Researcher: The target is the terminase large subunit, possibly just one domain of it: MTVDLSSLYTPKQLAVLKYIWTYDWFICGLHGAKRAGKTVVNNDTFISELKRVRKIADELGIDEPMYILAGTSSTSIQNNVLQELYNKYGFEPKYDKHGSFTFCGVKVVQVYTGSISGLKRARGFTSFGAYVNEASLANEVVFKEIISRCSGEGARIVWDSNPDNPNHWLNRDYIGKNDGKIIDFSFQLDDNTFLSERYRESIKAATPQGKFYDRDILGKHLPRC

The starting design is a 63-residue minibinder: RRLSEEEIESIYKFIDFSIEIAINKSAEALNKEETIIIRDGGERKTYKMNAKQMSEFFEKRLR

Here is the predicted structure of the unmutated complex.
Amino acid sequence: MTVDLSSLYTPKQLAVLKYIWTYDWFICGLHGAKRAGKTVVNNDTFISELKRVRKIADELGIDEPMYILAGTSSTSIQNNVLQELYNKYGFEPKYDKHGSFTFCGVKVVQVYTGSISGLKRARGFTSFGAYVNEASLANEVVFKEIISRCSGEGARIVWDSNPDNPNHWLNRDYIGKNDGKIIDFSFQLDDNTFLSERYRESIKAATPQGKFYDRDILGKHLPRC
Amino acid sequence: RRLSEEEIESIYKFIDFSIEIAINKSAEALNKEETIIIRDGGERKTYKMNAKQMSEFFEKRLR
């Protein structure tokens, strides 16, 4: 097989994706600076996880495996995940009466993490995994319920976030573990080699040193104002 | 940007290949060489690698 990926991914994006596709982890975080190229990894991880779930479901004889797509609200999921899938892949979901849709042969069930009421949507079924958009804005109880629902064969969880408070429960429990089961990847502006050097230097020059530089260029988690 | 049909096919082939290797660990699957074209050091480069070589190649670039 010959595939041309040269216009599609930076070296770091490929390395992170290949790790995600190759190894047996349970919870994987994708976080870092805006414009660091994280969105490409986010989108393609969601797709690859659905393709992986479809394959597992075929081996088990399961017709309609369920997978959780979570975010703070339906508007947030639409803007951050589904709009990107439409823009890149041309995918338009066909929603059922409960707001679920099928993609890659997997039934995607939406869960809203912005409030405790999201528990109602997370309960009552077995999930073959979850993708949690903007996990730093999620209610922690809802996030944990999502994990407990991911009991299907081979189920695992992906979350993404922008930089946030270093004392947040995400940083406490899910960043920097490096134990092979709870893993994470951080992206900085300079990781995005599709951006021109001129543009990257312009943004660095326009970004005040200190907190803003650490957050927006280096992808560091910082206290909220 | 909207990906071309060829770009989408390339992504899906690479995903499907990678998932197959992760699940099917036979000697034939692990030794099969695949050709990938990537941007490396600002240049479009061609690599021909089996599963082990790909893992070593990409793991050097994770951080």
């Amino acid at each position: 097989m010959t595939v041309d990926l040269s216009s599609l991914y930076t070296p770091k994006q490929l390395a992170v994706l290949k790790y995600i596709w190759t190894y047996d982890w349970f919870i994987c975080g994708l976080h870092g600076a805006k414009r660091a190229g994280k969105t490409v990894v986010n989108n393609d991880t969601f797709i690859s996880e659905l393709k992986r779930v479809r394959k597992i479901a075929d081996e088990l004889g399961i017709d309609e495996p369920m997978y959780i797509l979570a975010g703070t609200s339906s508007t947030s999921i639409q803007n951050n995940v589904l709009q990107e899938l439409y823009n890149k892949y041309g995918f338009e979901p066909k929603y059922d009466k409960h707001g679920s849709f099928t993609f890659c042969g997997v039934k995607v069930v939406q869960v809203y993490t912005g409030s405790i009421s999201g528990l109602k949507r997370a309960r009552g079924f077995t999930s073959f995994g979850a993708y949690v958009n903007e996990a730093s804005l999620a209610n922690e109880v809802v996030f944990k319920e999502i994990i407990s629902r991911c009991s299907g064969e081979g189920a695992r969880i992906v979350w993404d976030s922008n930089p946030d408070n270093p004392n947040h429960w995400l940083n406490r429990d899910y960043i920097g573990k490096n134990d092979g089961k709870i893993i994470d990847f951080s992206f900085q502006l300079d990781d995005n080699t599709f951006l021109s050097e001129r543009y990257r230097e312009s943004i660095k020059a326009a970004t005040p040193q200190g907190k803003f530089y650490d957050r927006d260029i280096l992808g560091k988690h910082l206290p909220r104002c | 940007r909207r990906l071309s049909e060829e770009e989408i096919e390339s992504i899906y082939k690479f995903i499907d290949f990678s998932i197959e290797i992760a699940i099917n660990k036979s000697a034939e699957a692990l030794n099969k060489e695949e050709t990938i074209i990537i941007r490396d050091g600002g240049e479009r480069k061609t690599y021909k690698m089996n599963a082990k070589q790909m893992s070593e190649f990409f793991e050097k670039r994770l951080r």

Where do they meet?

Modeller: The binder's first helix lies across target Leu8, Trp21, Lys51 and Tyr89. Its first strand pairs with the target's N-terminal segment, and its third helix covers target Leu14, Ala15 and Lys18. All structures and outcomes here are computed predictions, plausible but untested by experiment. Each round mutates the baseline, the best binder so far, and only improvements carry forward.

Researcher: Does changing isoleucine 8 to lysine and tyrosine 12 to phenylalanine strengthen binding?

Modeller: No, predicted binding roughly matches the baseline. Both first-helix positions still rest against target Tyr89, with lysine's hydrocarbon stem probably standing in for isoleucine. Position 12 loses its contact with target Lys51 at no evident cost.

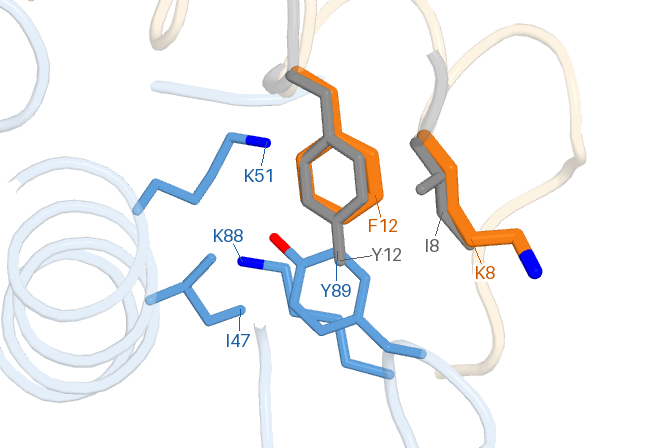
Isoleucine 8 to lysine and tyrosine 12 to phenylalanine near target Lys51 and Tyr89, with old side chains gray, new ones orange and target residues blue. The close-ups each come from a single predicted structure, whose polar contacts are dashed; the discussion ignores those that don't recur across predictions.

Researcher: Is isoleucine 37 to asparagine with arginine 44 to asparagine better, worse or the same?

Modeller: Worse, the model predicts. Binder Asn37 keeps the strand's backbone pairing and adds a hydrogen bond to target Asp4, but position 44, on the second strand, loses its salt bridge to that aspartate. A neutral amide may be a poor substitute for the charge.

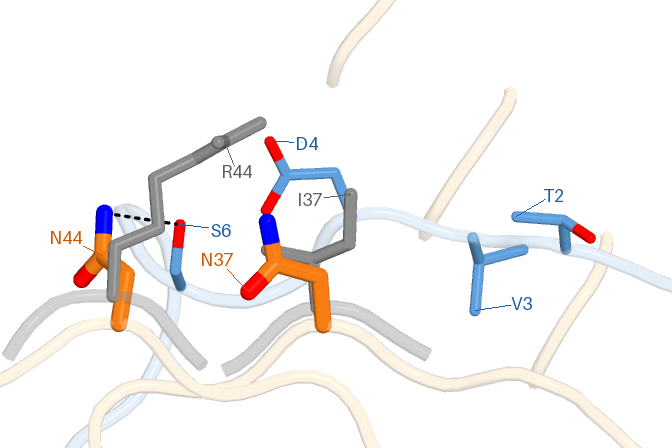
Isoleucine 37 to asparagine and arginine 44 to asparagine beside target Asp4 and Ser6.

Researcher: I'm worried lysine 13 to phenylalanine with arginine 63 to lysine might wreck binding. Should I be?

Modeller: Binding is predicted to worsen. In the first helix, Phe13 still touches target Met1 and Val3, but binder Phe17, Glu34 and Ile36 lose their packing there, perhaps crowded by the ring. The binder's last residue only grazes target Lys12 either way.

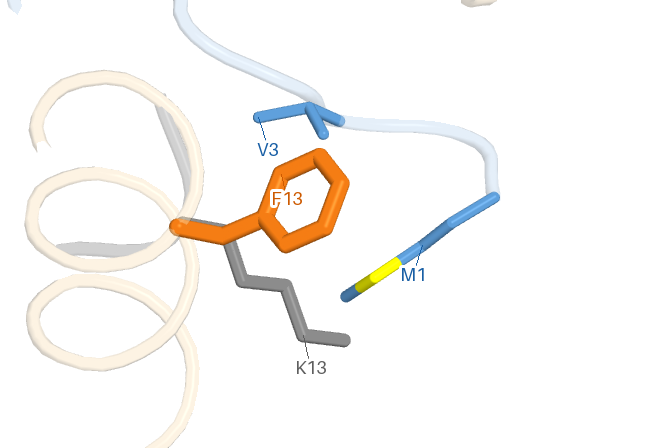
Lysine 13 to phenylalanine beside target Met1 and Val3.

Researcher: I need a binder at least as good as the baseline. Does arginine 1 to histidine with lysine 13 to glycine clear that bar?

Modeller: No, it is expected to fall short. Position 1 stays at the fringe. Binder Gly13 gives up packing against target Met1 and Val3, and glycine may also loosen the helix.

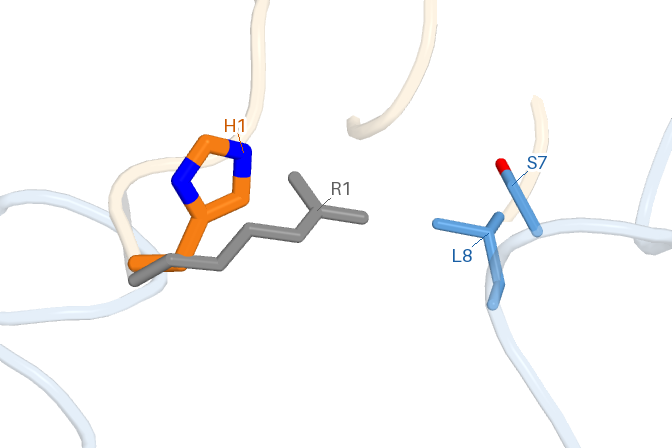
Arginine 1 to histidine near target Ser7 and Leu8.

Researcher: I'm deciding whether to order isoleucine 11 to tyrosine with glutamate 59 to methionine. Better or worse?

Modeller: Far worse in the prediction. Binder Ile11 nestles among target Leu8, Tyr9 and Tyr89, while Glu59, in the third helix, hydrogen-bonds to target Tyr23. Tyrosine may be too bulky at 11, but the variant cannot be placed reliably enough to tell.

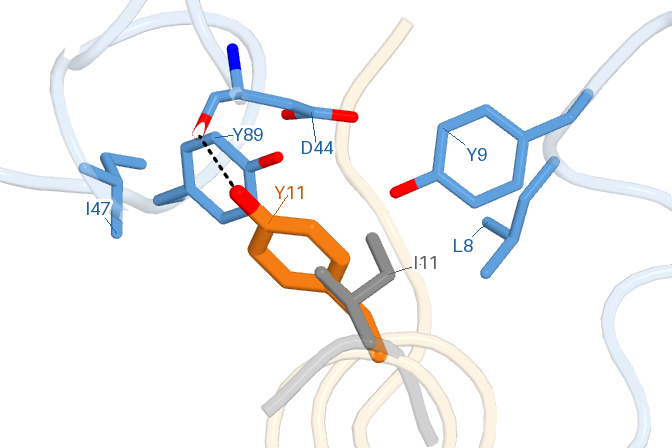
Isoleucine 11 to tyrosine among target Leu8, Tyr9 and Tyr89.

Researcher: Does isoleucine 15 to tyrosine with leucine 62 to tyrosine bring stronger binding?

Modeller: No, modelled binding weakens sharply. In the first helix, position 15 loses target Ser48, and neighbouring Asp16 loses its salt bridge to target Lys51. In the third, Tyr62 leaves target Val16, Tyr19 and Phe185 for Pro11 and Lys12. Either ring may be too large for its niche.

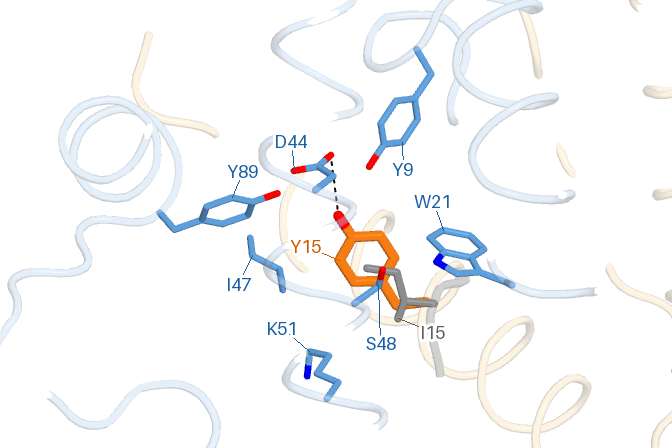
Isoleucine 15 to tyrosine near target Trp21, Ser48 and Lys51.

Researcher: How does isoleucine 11 to serine with leucine 62 to alanine compare with the baseline?

Modeller: It is predicted to be worse. Binder Ser11 trades hydrophobic packing for hydrogen bonds to target Tyr9 and Tyr89, and binder Ala62 no longer reaches target Tyr19. The new bonds probably do not repay the lost nonpolar contact.

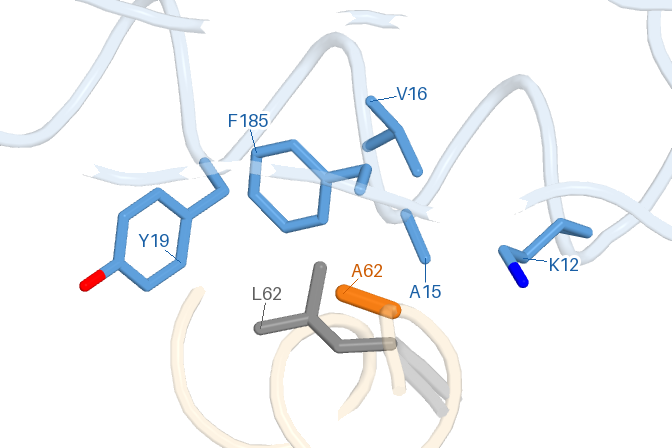
Leucine 62 to alanine near target Ala15, Val16, Tyr19 and Phe185.

Researcher: Should I worry about phenylalanine 17 to isoleucine with serine 55 to histidine?

Modeller: Yes, expected binding drops. On the third helix, His55 gains packing and a hydrogen bond with target Tyr23. On the first, however, Ile17 hardly reaches target Met1, and binder Glu34 lets go of it too. Uncovering that methionine may outweigh the gain.

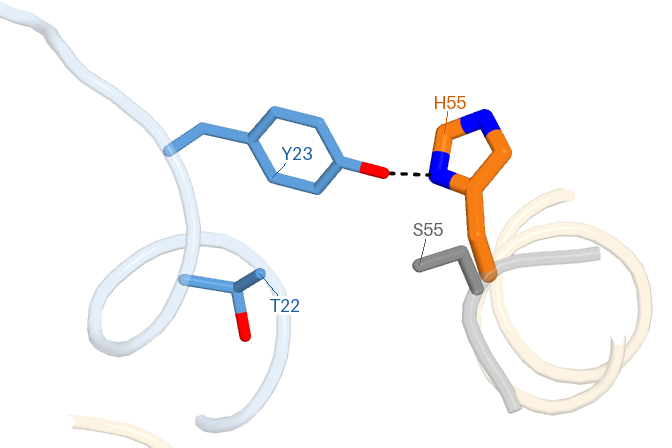
Serine 55 to histidine beside target Thr22 and Tyr23.

Researcher: Does glutamate 7 to tryptophan with lysine 13 to phenylalanine at least match the baseline?

Modeller: No, it is predicted to fall far short. In the baseline's first helix, Glu7 hydrogen-bonds to target Ser7 and Lys13 lies against target Met1 and Val3. Large aromatics may fit poorly here, but the variant's position is too uncertain for contacts to explain the loss.

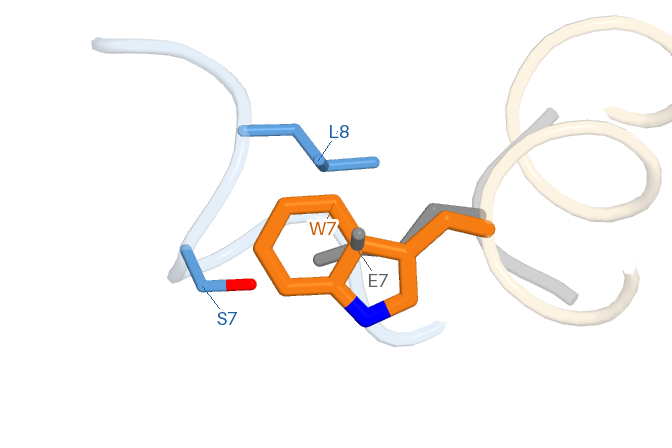
Glutamate 7 to tryptophan near target Ser7 and Leu8.

Researcher: If I order glutamate 6 to serine with isoleucine 19 to aspartate, should I expect better or worse binding?

Modeller: Expect worse. Both sit in the first helix, where position 6 makes no lasting contact either way. Binder Ile19 leans on target Lys51 and Arg52, whereas aspartate engages neither despite their opposite charge. This suggests that nonpolar contact matters more here.

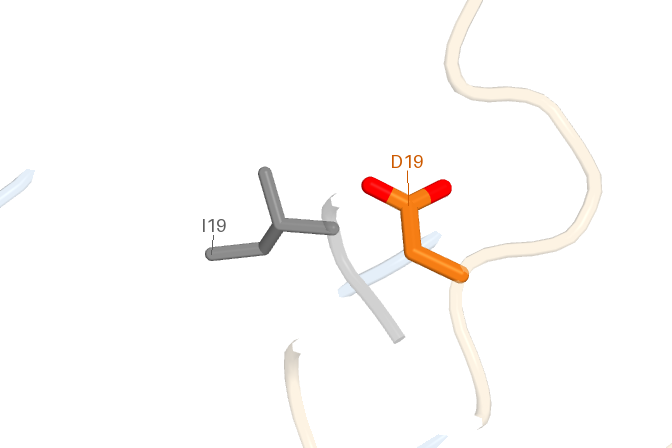
Isoleucine 19 to aspartate, with the old binder superimposed on the new pose.

Researcher: Does glutamate 7 to leucine with tyrosine 12 to tryptophan tighten binding?

Modeller: No, computed binding weakens. Binder Trp12 reaches further, adding target Ile47, Phe103 and Cys104. But binder Leu7 cannot keep the hydrogen bond to target Ser7, and binder Leu3 and Ile11 lose target Tyr89. The larger ring may gain contacts at its neighbours' expense.

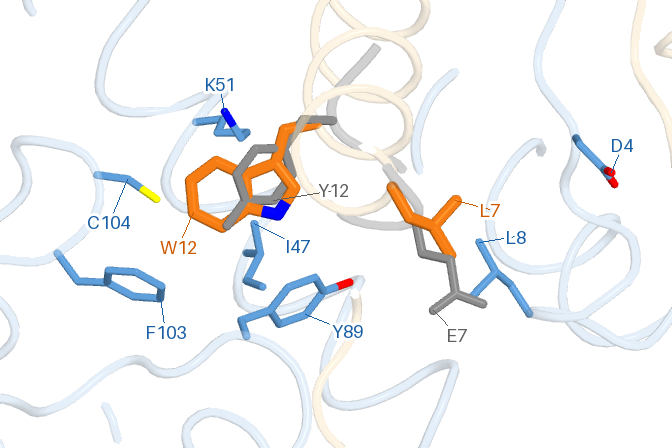
Glutamate 7 to leucine and tyrosine 12 to tryptophan near target Leu8, Ile47, Tyr89 and Phe103.

Researcher: Is lysine 13 to glutamate with isoleucine 38 to lysine better, worse or the same?

Modeller: Much worse, by prediction. On the binder's first strand, Ile38 rests against target Leu14, where burying a charge could be costly, and position 13 reverses its charge beside target Met1 and Val3. With no dependable placement for the variant, the cause stays uncertain.

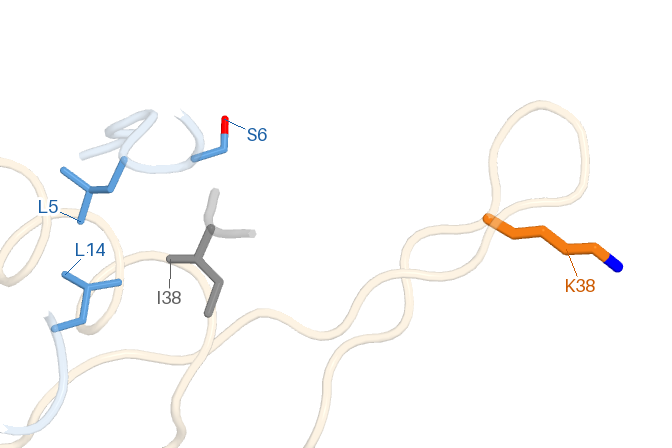
Isoleucine 38 to lysine near target Leu5 and Leu14, with the variant superimposed on the earlier design's pose.

Researcher: Could isoleucine 15 to methionine with arginine 61 to phenylalanine damage binding?

Modeller: No, the pair is predicted to enhance it and becomes the baseline. Binder Met15 keeps target Trp21, Ser48 and Lys51 and adds Asp44 and Ile47. Its flexible chain may fit where tyrosine's rigid ring does not. In the third helix, Phe61 settles against target Pro11, which arginine only brushes. Either mutation could be responsible.

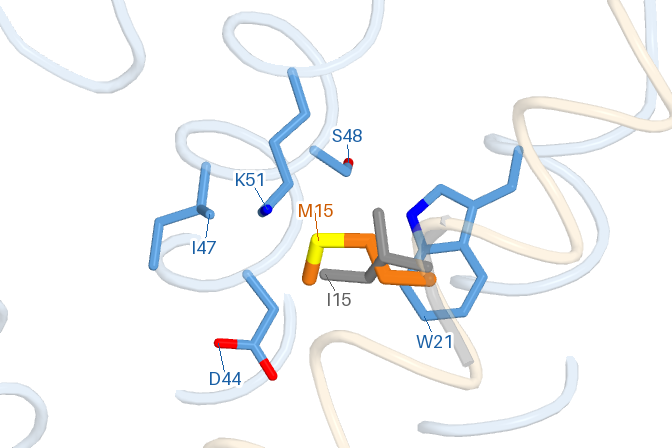
Isoleucine 15 to methionine among target Trp21, Asp44, Ile47 and Ser48.

Researcher: Does returning methionine 15 to isoleucine, along with isoleucine 23 to serine, meet that new bar?

Modeller: No, predicted binding falls short. Binder Ile15 holds only target Trp21 and Ser48, while Ser23, further along the helix, largely loses target Lys55. That fits a benefit from methionine, though this round does not isolate it.

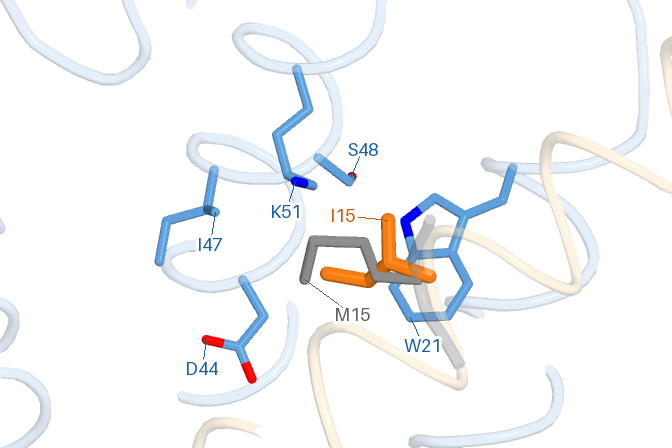
Methionine 15 to isoleucine near target Trp21, Ser48 and Lys51.

Researcher: I'm considering ordering glutamate 7 to glutamine with arginine 63 to alanine. Better or worse?

Modeller: Neither, it is modelled as about the same. Binder Gln7 is similar in size to glutamate and keeps the contact with target Leu8. The binder's terminal arginine only skims the target, so trimming it probably sacrifices little.

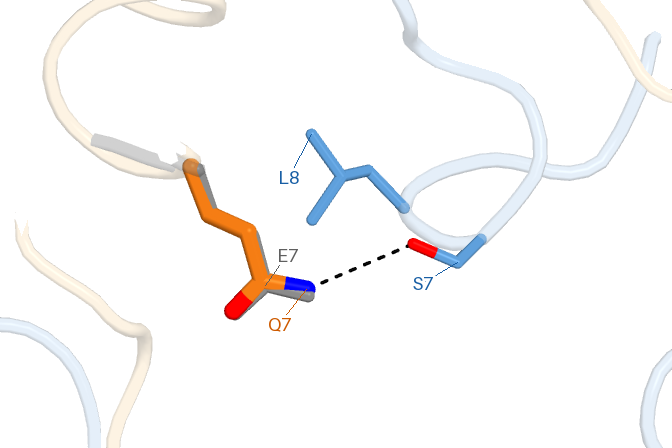
Glutamate 7 to glutamine beside target Ser7 and Leu8.

Researcher: Does serine 10 to aspartate with alanine 22 to lysine give stronger binding?

Modeller: Yes, stronger binding is predicted, and both first-helix mutations join the baseline. Where serine makes only glancing contact, binder Asp10 meets target Val3 and hydrogen-bonds to the backbone of target Asp4. Binder Lys22 keeps alanine's contact with target Thr22 and adds a salt bridge to Asp24. Either polar link may help secure the helix.

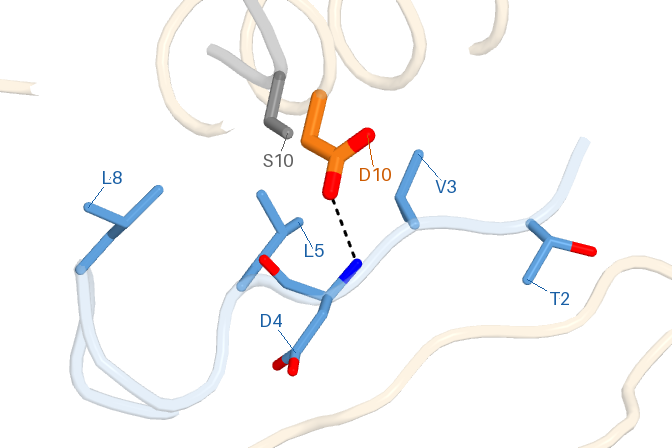
Serine 10 to aspartate beside target Val3, Asp4 and Leu5.

Researcher: Is arginine 2 to leucine with aspartate 10 to asparagine better, worse or level?

Modeller: Worse, according to the model. In the binder's opening loop, Leu2 keeps its backbone pairing with target Asn87 but lacks arginine's side-chain hydrogen bonds to the backbone of target Tyr86 and Asn87. Binder Asn10 retains aspartate's contacts, so losing arginine seems the likelier cause, though the charge at 10 could matter.

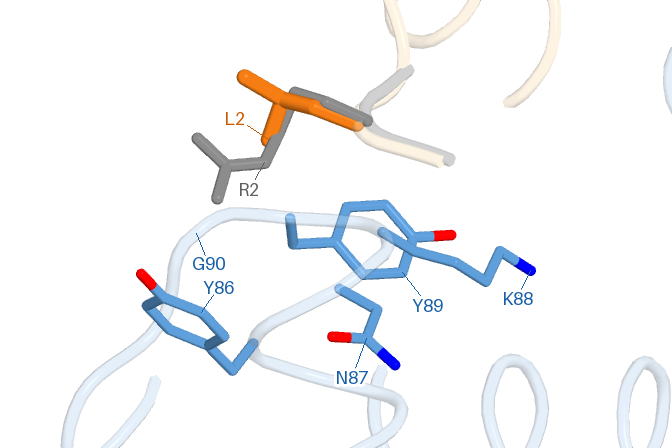
Arginine 2 to leucine near target Tyr86, Asn87 and Tyr89.

Researcher: I'm uneasy about tyrosine 12 to glutamate with serine 18 to asparagine. Should I be?

Modeller: No, predicted binding is about unchanged, so the baseline stays. In the first helix, Glu12 swaps packing against target Lys51 for a salt bridge, and Asn18 hydrogen-bonds to target Lys18. Binder Phe14, Ile19 and Ile21 lose some packing, which may offset those gains.

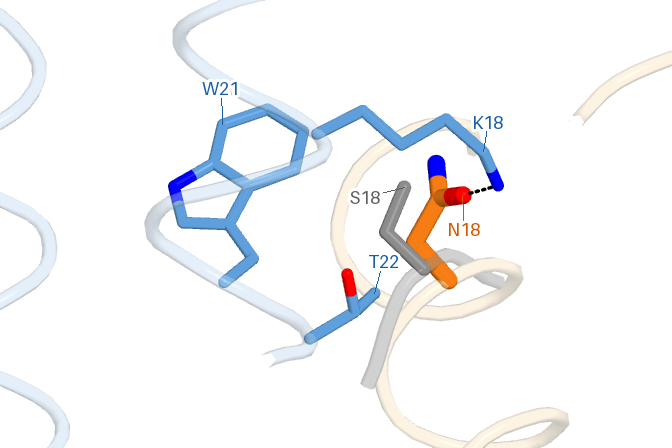
Serine 18 to asparagine beside target Lys18, Trp21 and Thr22.

Researcher: Which design is best overall?

Modeller: The one combining serine 10 to aspartate, isoleucine 15 to methionine, alanine 22 to lysine and arginine 61 to phenylalanine. It is predicted to bind far better than the start, with a confidently modelled interface.

Its sequence is: RRLSEEEIEDIYKFMDFSIEIKINKSAEALNKEETIIIRDGGERKTYKMNAKQMSEFFEKFLR

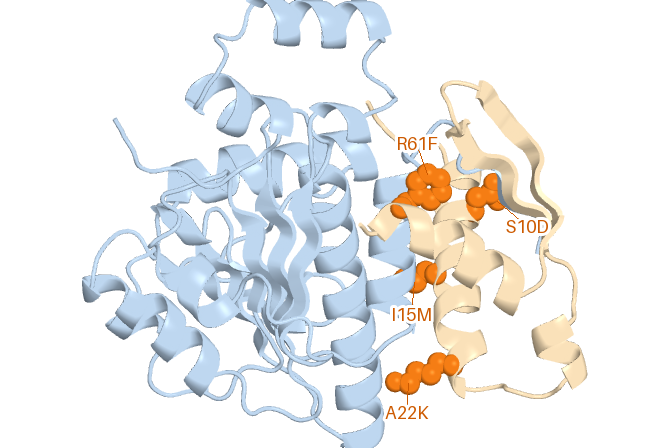
The final complex, with the target pale blue, the binder pale orange and side chains that differ from the start as orange spheres.

Researcher: So what does this target want from a binder?

Modeller: The predictions favor a closely fitted hydrophobic centre: binder Ile11 against target Leu8 and Tyr9, binder Phe14, Met15 and Ile19 around target Trp21, and binder Phe58, Phe61 and Leu62 over the target helix from Pro11 to Lys18. Alongside, binder residues 35 and 37 pair with the target's N-terminal backbone, while binder Phe17 and Ile38 cover target Met1 and Leu14.

At the edges, they favor arginine at binder position 2 and aspartate at 10 for hydrogen bonds to the target backbone, and positive charges at 22 and 44 facing target Asp24 and Asp4. Binder positions 8, 12, 18 and 63 tolerate some variation, and 7 accepts glutamine.

They disfavor designs with tyrosine or very small residues at 11 and 62, tyrosine at 15, charges at 19 or 38, hydrophobic residues at 7, or phenylalanine, glycine or glutamate replacing binder Lys13. Because the mutations come in pairs, each single-position preference remains an inference.